Researcher: The target is a GYD domain-containing protein from Nisaea sp., possibly a single domain of it, and the binder is a 65-residue minibinder.

Target sequence: MGVYILRAKWGPEAFKGVLANPADRRGPVEKLMAANKLTLRDMFYSPDRRETVMICEGHYDDVTAYTMIGFATGAFQDTTIENLISTEAMTAAMVSAQKRASAYSAPNEDEIDRILLEE

Starting design: SRRAAIITRLTGEAIPYGFFGPSTKDAEYIADLLIVLKDPDISDEEFDATADEINEIFEEGKKQQ

Structure prediction before any mutation:
Amino acid sequence: MGVYILRAKWGPEAFKGVLANPADRRGPVEKLMAANKLTLRDMFYSPDRRETVMICEGHYDDVTAYTMIGFATGAFQDTTIENLISTEAMTAAMVSAQKRASAYSAPNEDEIDRILLEE
Amino acid sequence: SRRAAIITRLTGEAIPYGFFGPSTKDAEYIADLLIVLKDPDISDEEFDATADEINEIFEEGKKQQ
């Protein structure tokens, strides 16, 4: 179970479809994701990139299948998946990295500790 | 399986239909019907009728030029 950002690049068919039927697509997208075991958390457009941007929750296998099915049919020009982690999970990763880097970059720290304890 | 192959093909058409198809109401209805197709307890007759209904919506959209 994870959180992902999906980007789906608009093709000419997308422009024709939305011009022919201007409508809020969140409802249909949310329901079709739910039918594929995905939970839509948020949906945005990037007009500058001509993309639909979705944040969703689910298992990576289901996210991958969802995008592969749409991409394999040629329905979208490009679709990307990015895994996201929480600020808490990222903080834990930073602490772990700090501990590893400190151990790696301090070849004489044991010597410093020994000097202090001897004095 | 035959049901899994049909569901995969219909899902592949339904996903882009949701983003830019001619009817958001029909896109939501297709999503409901896809859930029905995944119910292991429906008969083959019910499965085929439901799949046919989804295909009819897709075919109607293709005829509008």
């Amino acid at each position: 179970m994870g959180v992902y950002i999906l980007r789906a690049k608009w093709g000419p068919e997308a422009f024709k479809g939305v011009l022919a039927n201007p409508a809020d697509r969140r409802g249909p997208v949310e329901k079709l994701m739910a039918a594929n075991k995905l939970t839509l958390r948020d949906m945005f457009y990037s007009p500058d990139r001509r993309e639909t941007v979705m944040i969703c929750e689910g298992h990576y296998d289901d996210v991958t299948a969802y995008t592969m099915i749409g991409f394999a049919t040629g329905a979208f020009q490009d679709t990307t998946i990015e895994n996201l982690i929480s600020t808490e999970a990222m903080t834990a990763a930073m602490v772990s990295a700090q501990k590893r880097a400190s151990a790696y970059s301090a070849p004489n720290e044991d010597e410093i500790d020994r000097i202090l304890l001897e004095e | 399986s035959r049901r899994a192959a049909i569901i995969t093909r219909l899902t592949g058409e339904a996903i882009p239909y949701g983003f830019f198809g001619p009817s958001t109401k029909d896109a939501e209805y297709i999503a409901d019907l896809l859930i029905v197709l995944k119910d292991p307890d429906i008969s083959d007759e019910e499965f085929d009728a439901t799949a046919d209904e989804i295909n009819e919506i897709f075919e109607e959209g293709k005829k509008q030029q």

What is the site like?

Modeller: It is largely nonpolar. Target helices supply P28, V29, K31, L32, A35, Y66 and I69, strands add T52 and M54, and loops contribute A75 and F76. The binder rests its first helix, a loop and its second helix against them. All structures and outcomes here are computed, not measured, and come from assessing the predicted interface.

Researcher: What does the replacement F20Y do, in the binder's first helix?

Modeller: It is predicted to be neutral, so the starting design remains the incumbent. Tyrosine keeps phenylalanine's contacts with target A14 and F76 but loses target E13. The added hydroxyl seems tolerated without offering an advantage.

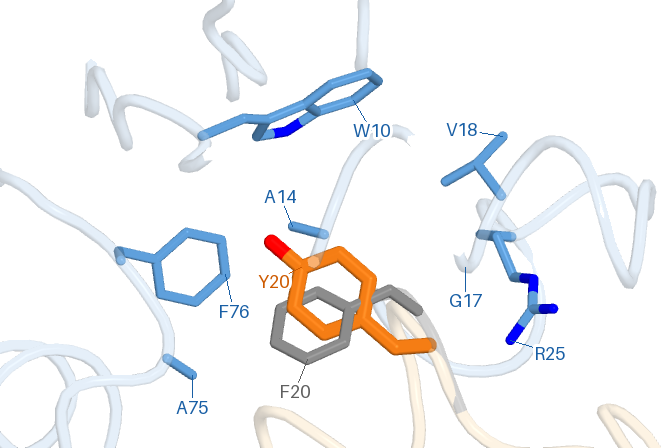
F20Y near target W10, A14 and F76, with the old side chain gray, the new one orange and target residues blue. Each close-up shows one of several predicted models, with close polar atoms joined by dashes; the text goes by what most predictions agree on, which may be fewer bonds.

Researcher: What about L34P, in the second helix?

Modeller: That candidate ranks far worse. Leucine only grazes target L32 and A35, yet with proline no reliable binding arrangement emerges. Proline lacks the amide hydrogen that helical hydrogen bonding needs, so it probably disturbs the helix itself.

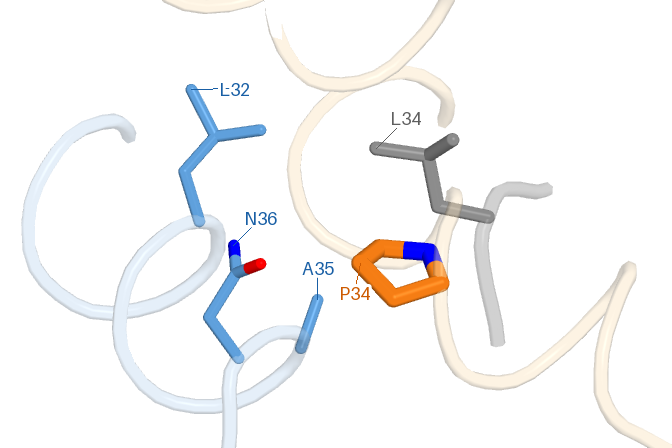
L34P overlaid on the incumbent's pose, with target L32, A35 and N36.

Researcher: And P16F, in the first helix?

Modeller: It is predicted to be strongly deleterious. Proline lies against target A75, while phenylalanine touches both A75 and E13. The added contact doesn't explain the drop, though proline's compactness or its shaping of the backbone may matter.

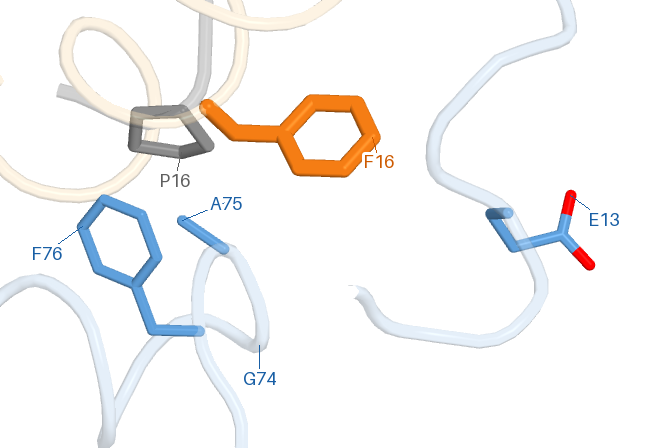
P16F with target E13, A75 and F76.

Researcher: How does A27Y fare?

Modeller: It is a much poorer predicted binder. Alanine in the second helix sits against target P28, and the tyrosine variant cannot be placed with confidence. The surfaces probably approach too closely here for an aromatic ring.

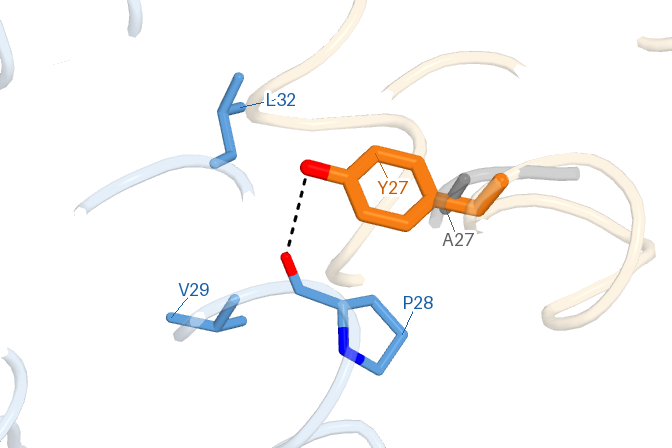
A27Y with target P28, V29 and L32.

Researcher: What happens with G18S, in the first helix?

Modeller: It is predicted to improve binding and becomes the incumbent. Glycine only skims target R25, P28, V29 and L32, whereas serine settles against P28 and V29. Binder A14 and I15 also gain contact with target L32. Serine plausibly fills a small gap, and it is less flexible than glycine, which may steady the helix.

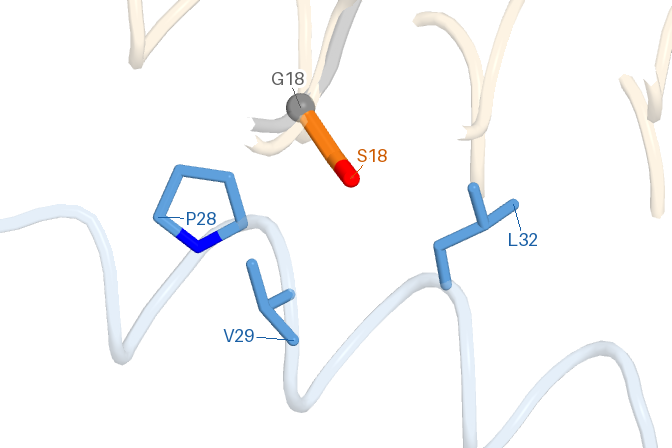
G18S with target P28, V29 and L32.

Researcher: And A31V, in the second helix?

Modeller: It ranks better, so the incumbent now carries G18S/A31V. Both side chains touch target K31 and L32, but valine likely offers more nonpolar surface to the leucine and the lysine's hydrocarbon stem. Binder P16 gains target F76 and binder E28 gains a backbone hydrogen bond with target K31, while binder T11 loses target I69.

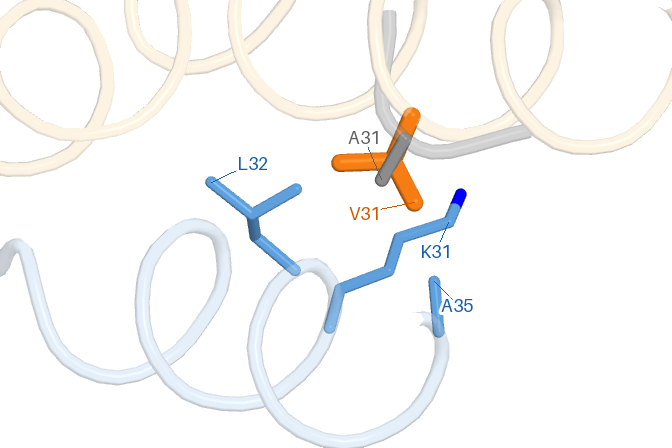
A31V with target K31, L32 and A35.

Researcher: What does S18W do?

Modeller: It is predicted to impair binding severely. Serine nestles against target P28 and V29, but tryptophan leaves the binder without a dependable position. A space that suits serine is presumably far too small for an indole ring.

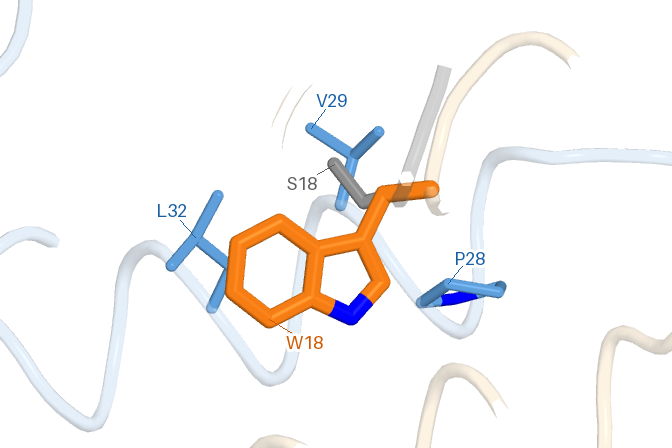
S18W with target P28, V29 and L32.

Researcher: How about A14M, in the binder's first helix?

Modeller: This candidate is predicted to bind worse. Methionine touches target L32 just as alanine does, and binder E28 loses target G27. The longer side chain finds no new partner and may nudge the binder out of place.

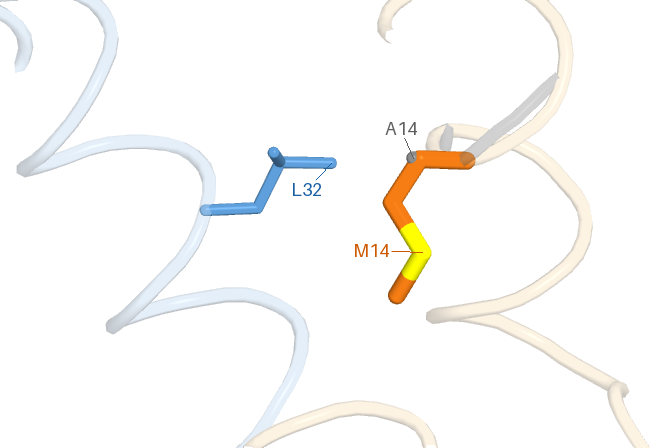
A14M with target L32.

Researcher: What comes of E28W, in the second helix?

Modeller: It ranks much worse. Tryptophan keeps glutamate's packing against target G27, P28 and K31, but the backbone hydrogen bond with K31 disappears. Binder F19 and F20 pick up new partners, while binder I15 and P16 lose target F76. That suggests the bulky ring shifts the whole binder, besides removing a negative charge beside the lysine.

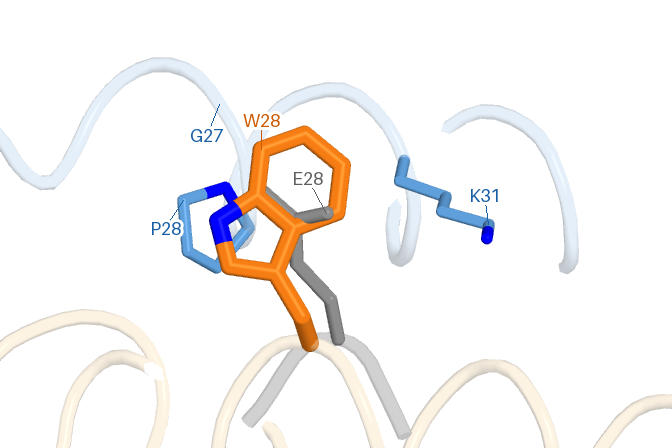
E28W with target G27, P28 and K31.

Researcher: And G12F, in the first helix?

Modeller: The replacement is predicted to be highly deleterious. Glycine lightly brushes target I69 and T73, and phenylalanine presses against I69 and A72. Meanwhile binder T8, A14 and I15 lose target I69, L32 and Y66, respectively. The ring seems to act as a wedge, making its own contacts at its neighbours' expense.

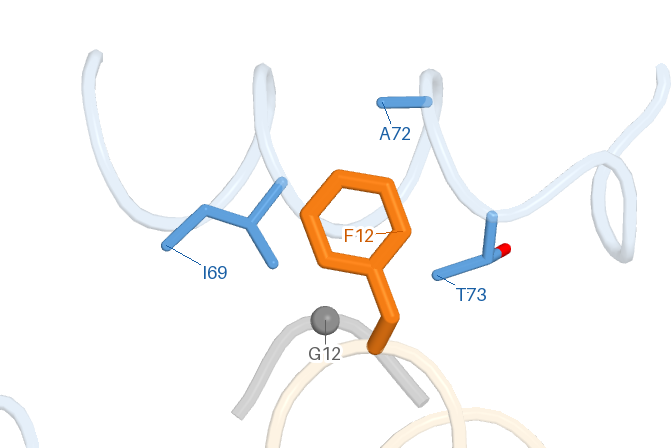
G12F with target I69, A72 and T73.

Researcher: What about S23Y, in the connecting loop?

Modeller: It is predicted to bind far worse. Serine hardly meets target N21, yet tyrosine yields no trustworthy complex. So faint a contact can't explain that, but serine may help shape the turn into the second helix.

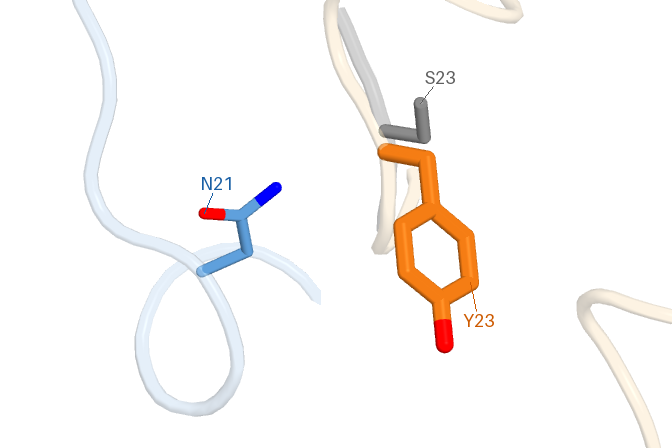
S23Y with target N21.

Researcher: How does the binder take A14I?

Modeller: It ranks far below the incumbent. Isoleucine is larger than alanine but makes less contact with target L32. Binder T11 regains target I69, but binder P16 loses target F76, binder S18 loses target V29, and binder E28 loses its hydrogen bond. Branching close to the backbone may hold the helix off the surface.

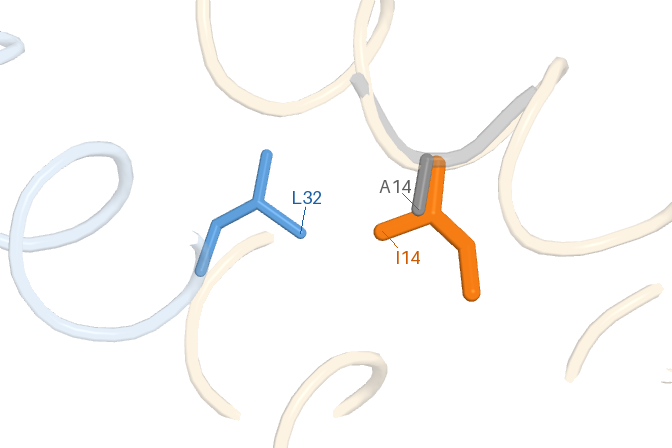
A14I with target L32.

Researcher: And F20L?

Modeller: That is a poorer predicted binder. In the incumbent, phenylalanine touches target W10, A14 and F76, and leucine retains only A14. Given that tyrosine is tolerated, the position appears to need an aromatic ring that reaches the target's own aromatic residues.

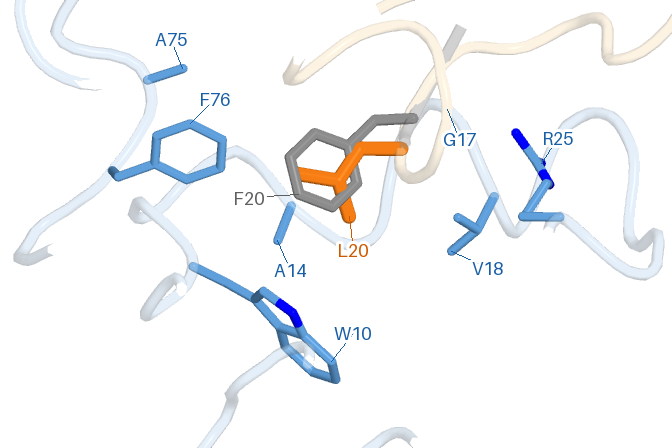
F20L with target W10, A14 and F76.

Researcher: What does E28D do?

Modeller: It is predicted to impair binding. Aspartate keeps the backbone hydrogen bond and packing with target K31 and even forms a salt bridge to it, but loses target G27 and P28. Glutamate's extra length evidently counts for more than that ion pair. Together with tryptophan, this suggests a need for both reach and a slim, polar side chain.

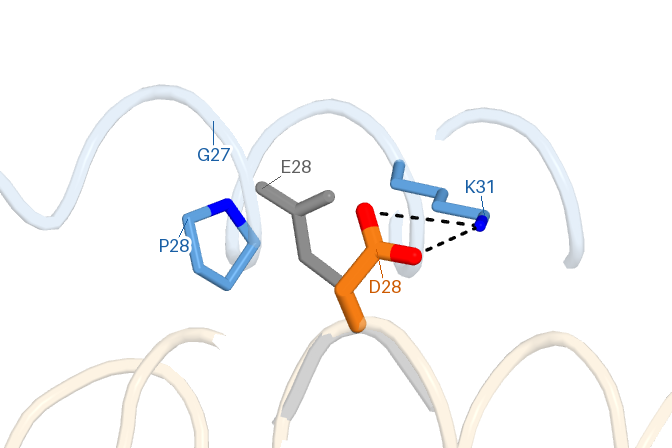
E28D with target G27, P28 and K31.

Researcher: And D32W, one turn along the second helix?

Modeller: Predicted binding is much worse. Aspartate forms a salt bridge with target K31, whereas tryptophan finds no lasting partner. Contacts rearrange elsewhere too, with binder I15 and P16 losing target F76. The charge pair may help hold the binder in register.

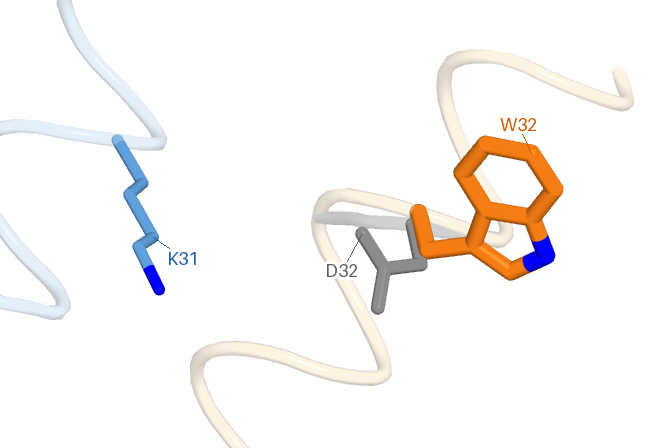
D32W with target K31.

Researcher: How does F19M fare, in the first helix?

Modeller: It is predicted to be beneficial, making G18S/F19M/A31V the incumbent. Phenylalanine touches target V29, T52, M54 and F76, while methionine keeps only T52 and F76. Target I69 trades binder T8 for T11, and binder E28 loses target G27. The contacts alone don't explain the gain, but a flexible nonpolar chain may fit this pocket with less strain than a rigid ring.

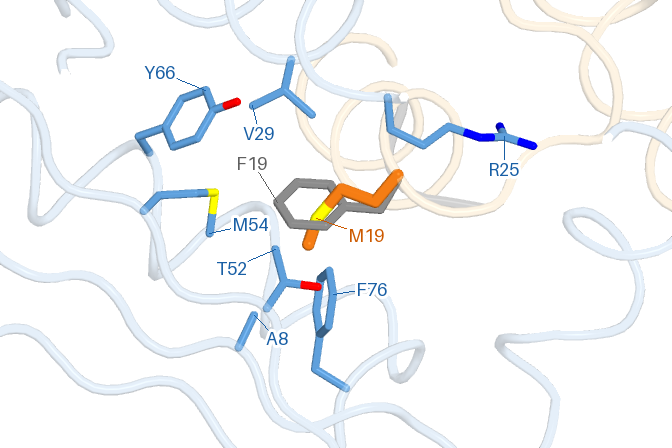
F19M with target V29, T52, M54 and F76.

Researcher: What about A14F on the binder?

Modeller: It ranks far worse. The ring still touches only target L32, and although binder T8 gains target I69 and binder M19 gains target M54, binder P16 loses target T73. Methionine, isoleucine and phenylalanine all trail alanine, which points to limited room here.

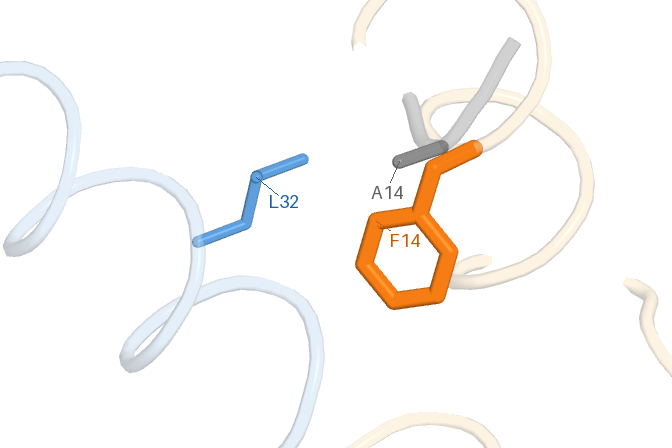
A14F with target L32.

Researcher: What happens with I15P?

Modeller: It is predicted to be severely deleterious. Isoleucine in the first helix spans target L32, Y66, I69, G70 and F76, and with proline no credible docking remains. The replacement likely removes a central hydrophobic anchor and distorts the helix as well, right beside binder P16.

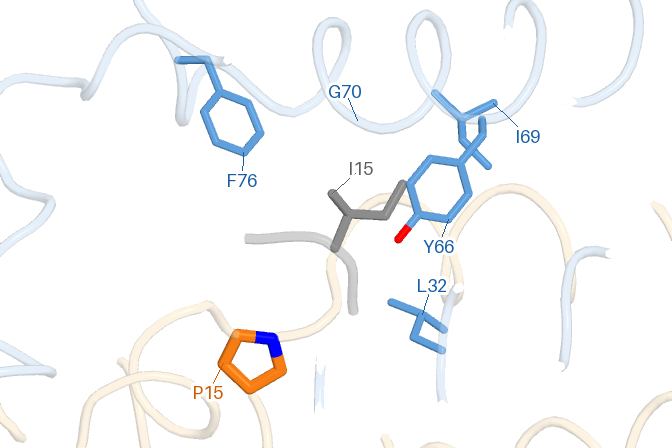
I15P overlaid on the incumbent's pose, with target L32, Y66, I69, G70 and F76.

Researcher: And S18N?

Modeller: This candidate is a poorer predicted binder. Asparagine keeps target P28, hydrogen bonds to its backbone and reaches target L32, but gives up serine's contact with target V29. The new bond may not repay crowding a polar amide into a nonpolar space. Among glycine, serine, asparagine and tryptophan, serine seems closest to the right size.

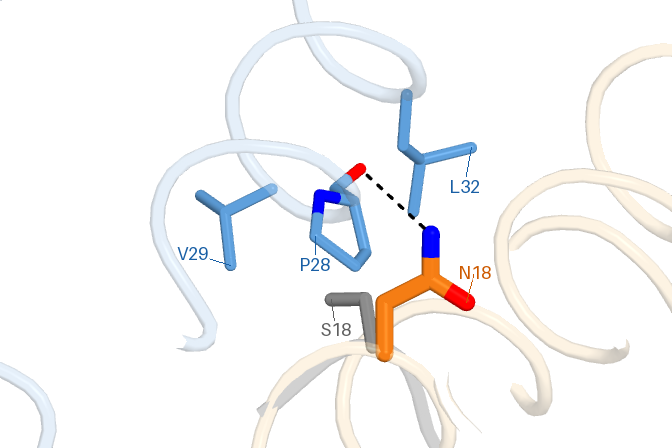
S18N with target P28, V29 and L32.

Researcher: Which design comes out best overall?

Modeller: The one carrying G18S/F19M/A31V. It ranks far better than the start, and its interface is predicted with confidence.

Final design: SRRAAIITRLTGEAIPYSMFGPSTKDAEYIVDLLIVLKDPDISDEEFDATADEINEIFEEGKKQQ

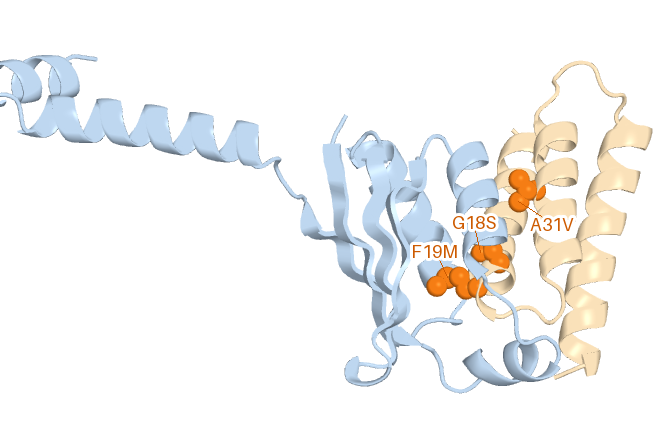
The whole final complex, with the target pale blue, the binder pale orange and side chains that differ from the start as orange spheres.

Researcher: So what does this target want from a binder?

Modeller: The predictions favor a nonpolar core on the binder's first helix, gathered around target F76. That means isoleucine at binder position 15 to span target L32, Y66 and I69, compact proline at 16, flexible methionine at 19 against target T52, and an aromatic ring at 20 near target W10.

Around that core, they favor small binder residues: glycine at 12, alanine at 14 and 27, and serine at 18 and 23. On the second helix, valine at 31 suits target K31 and L32, while glutamate at 28 and aspartate at 32 complement the same lysine.

They argue against bulky side chains at the close approaches, new prolines within the helices, shortening binder E28, and replacing either of those acidic residues with tryptophan. An added contact or hydrogen bond is no guarantee of better predicted binding, especially when existing packing is lost to make it.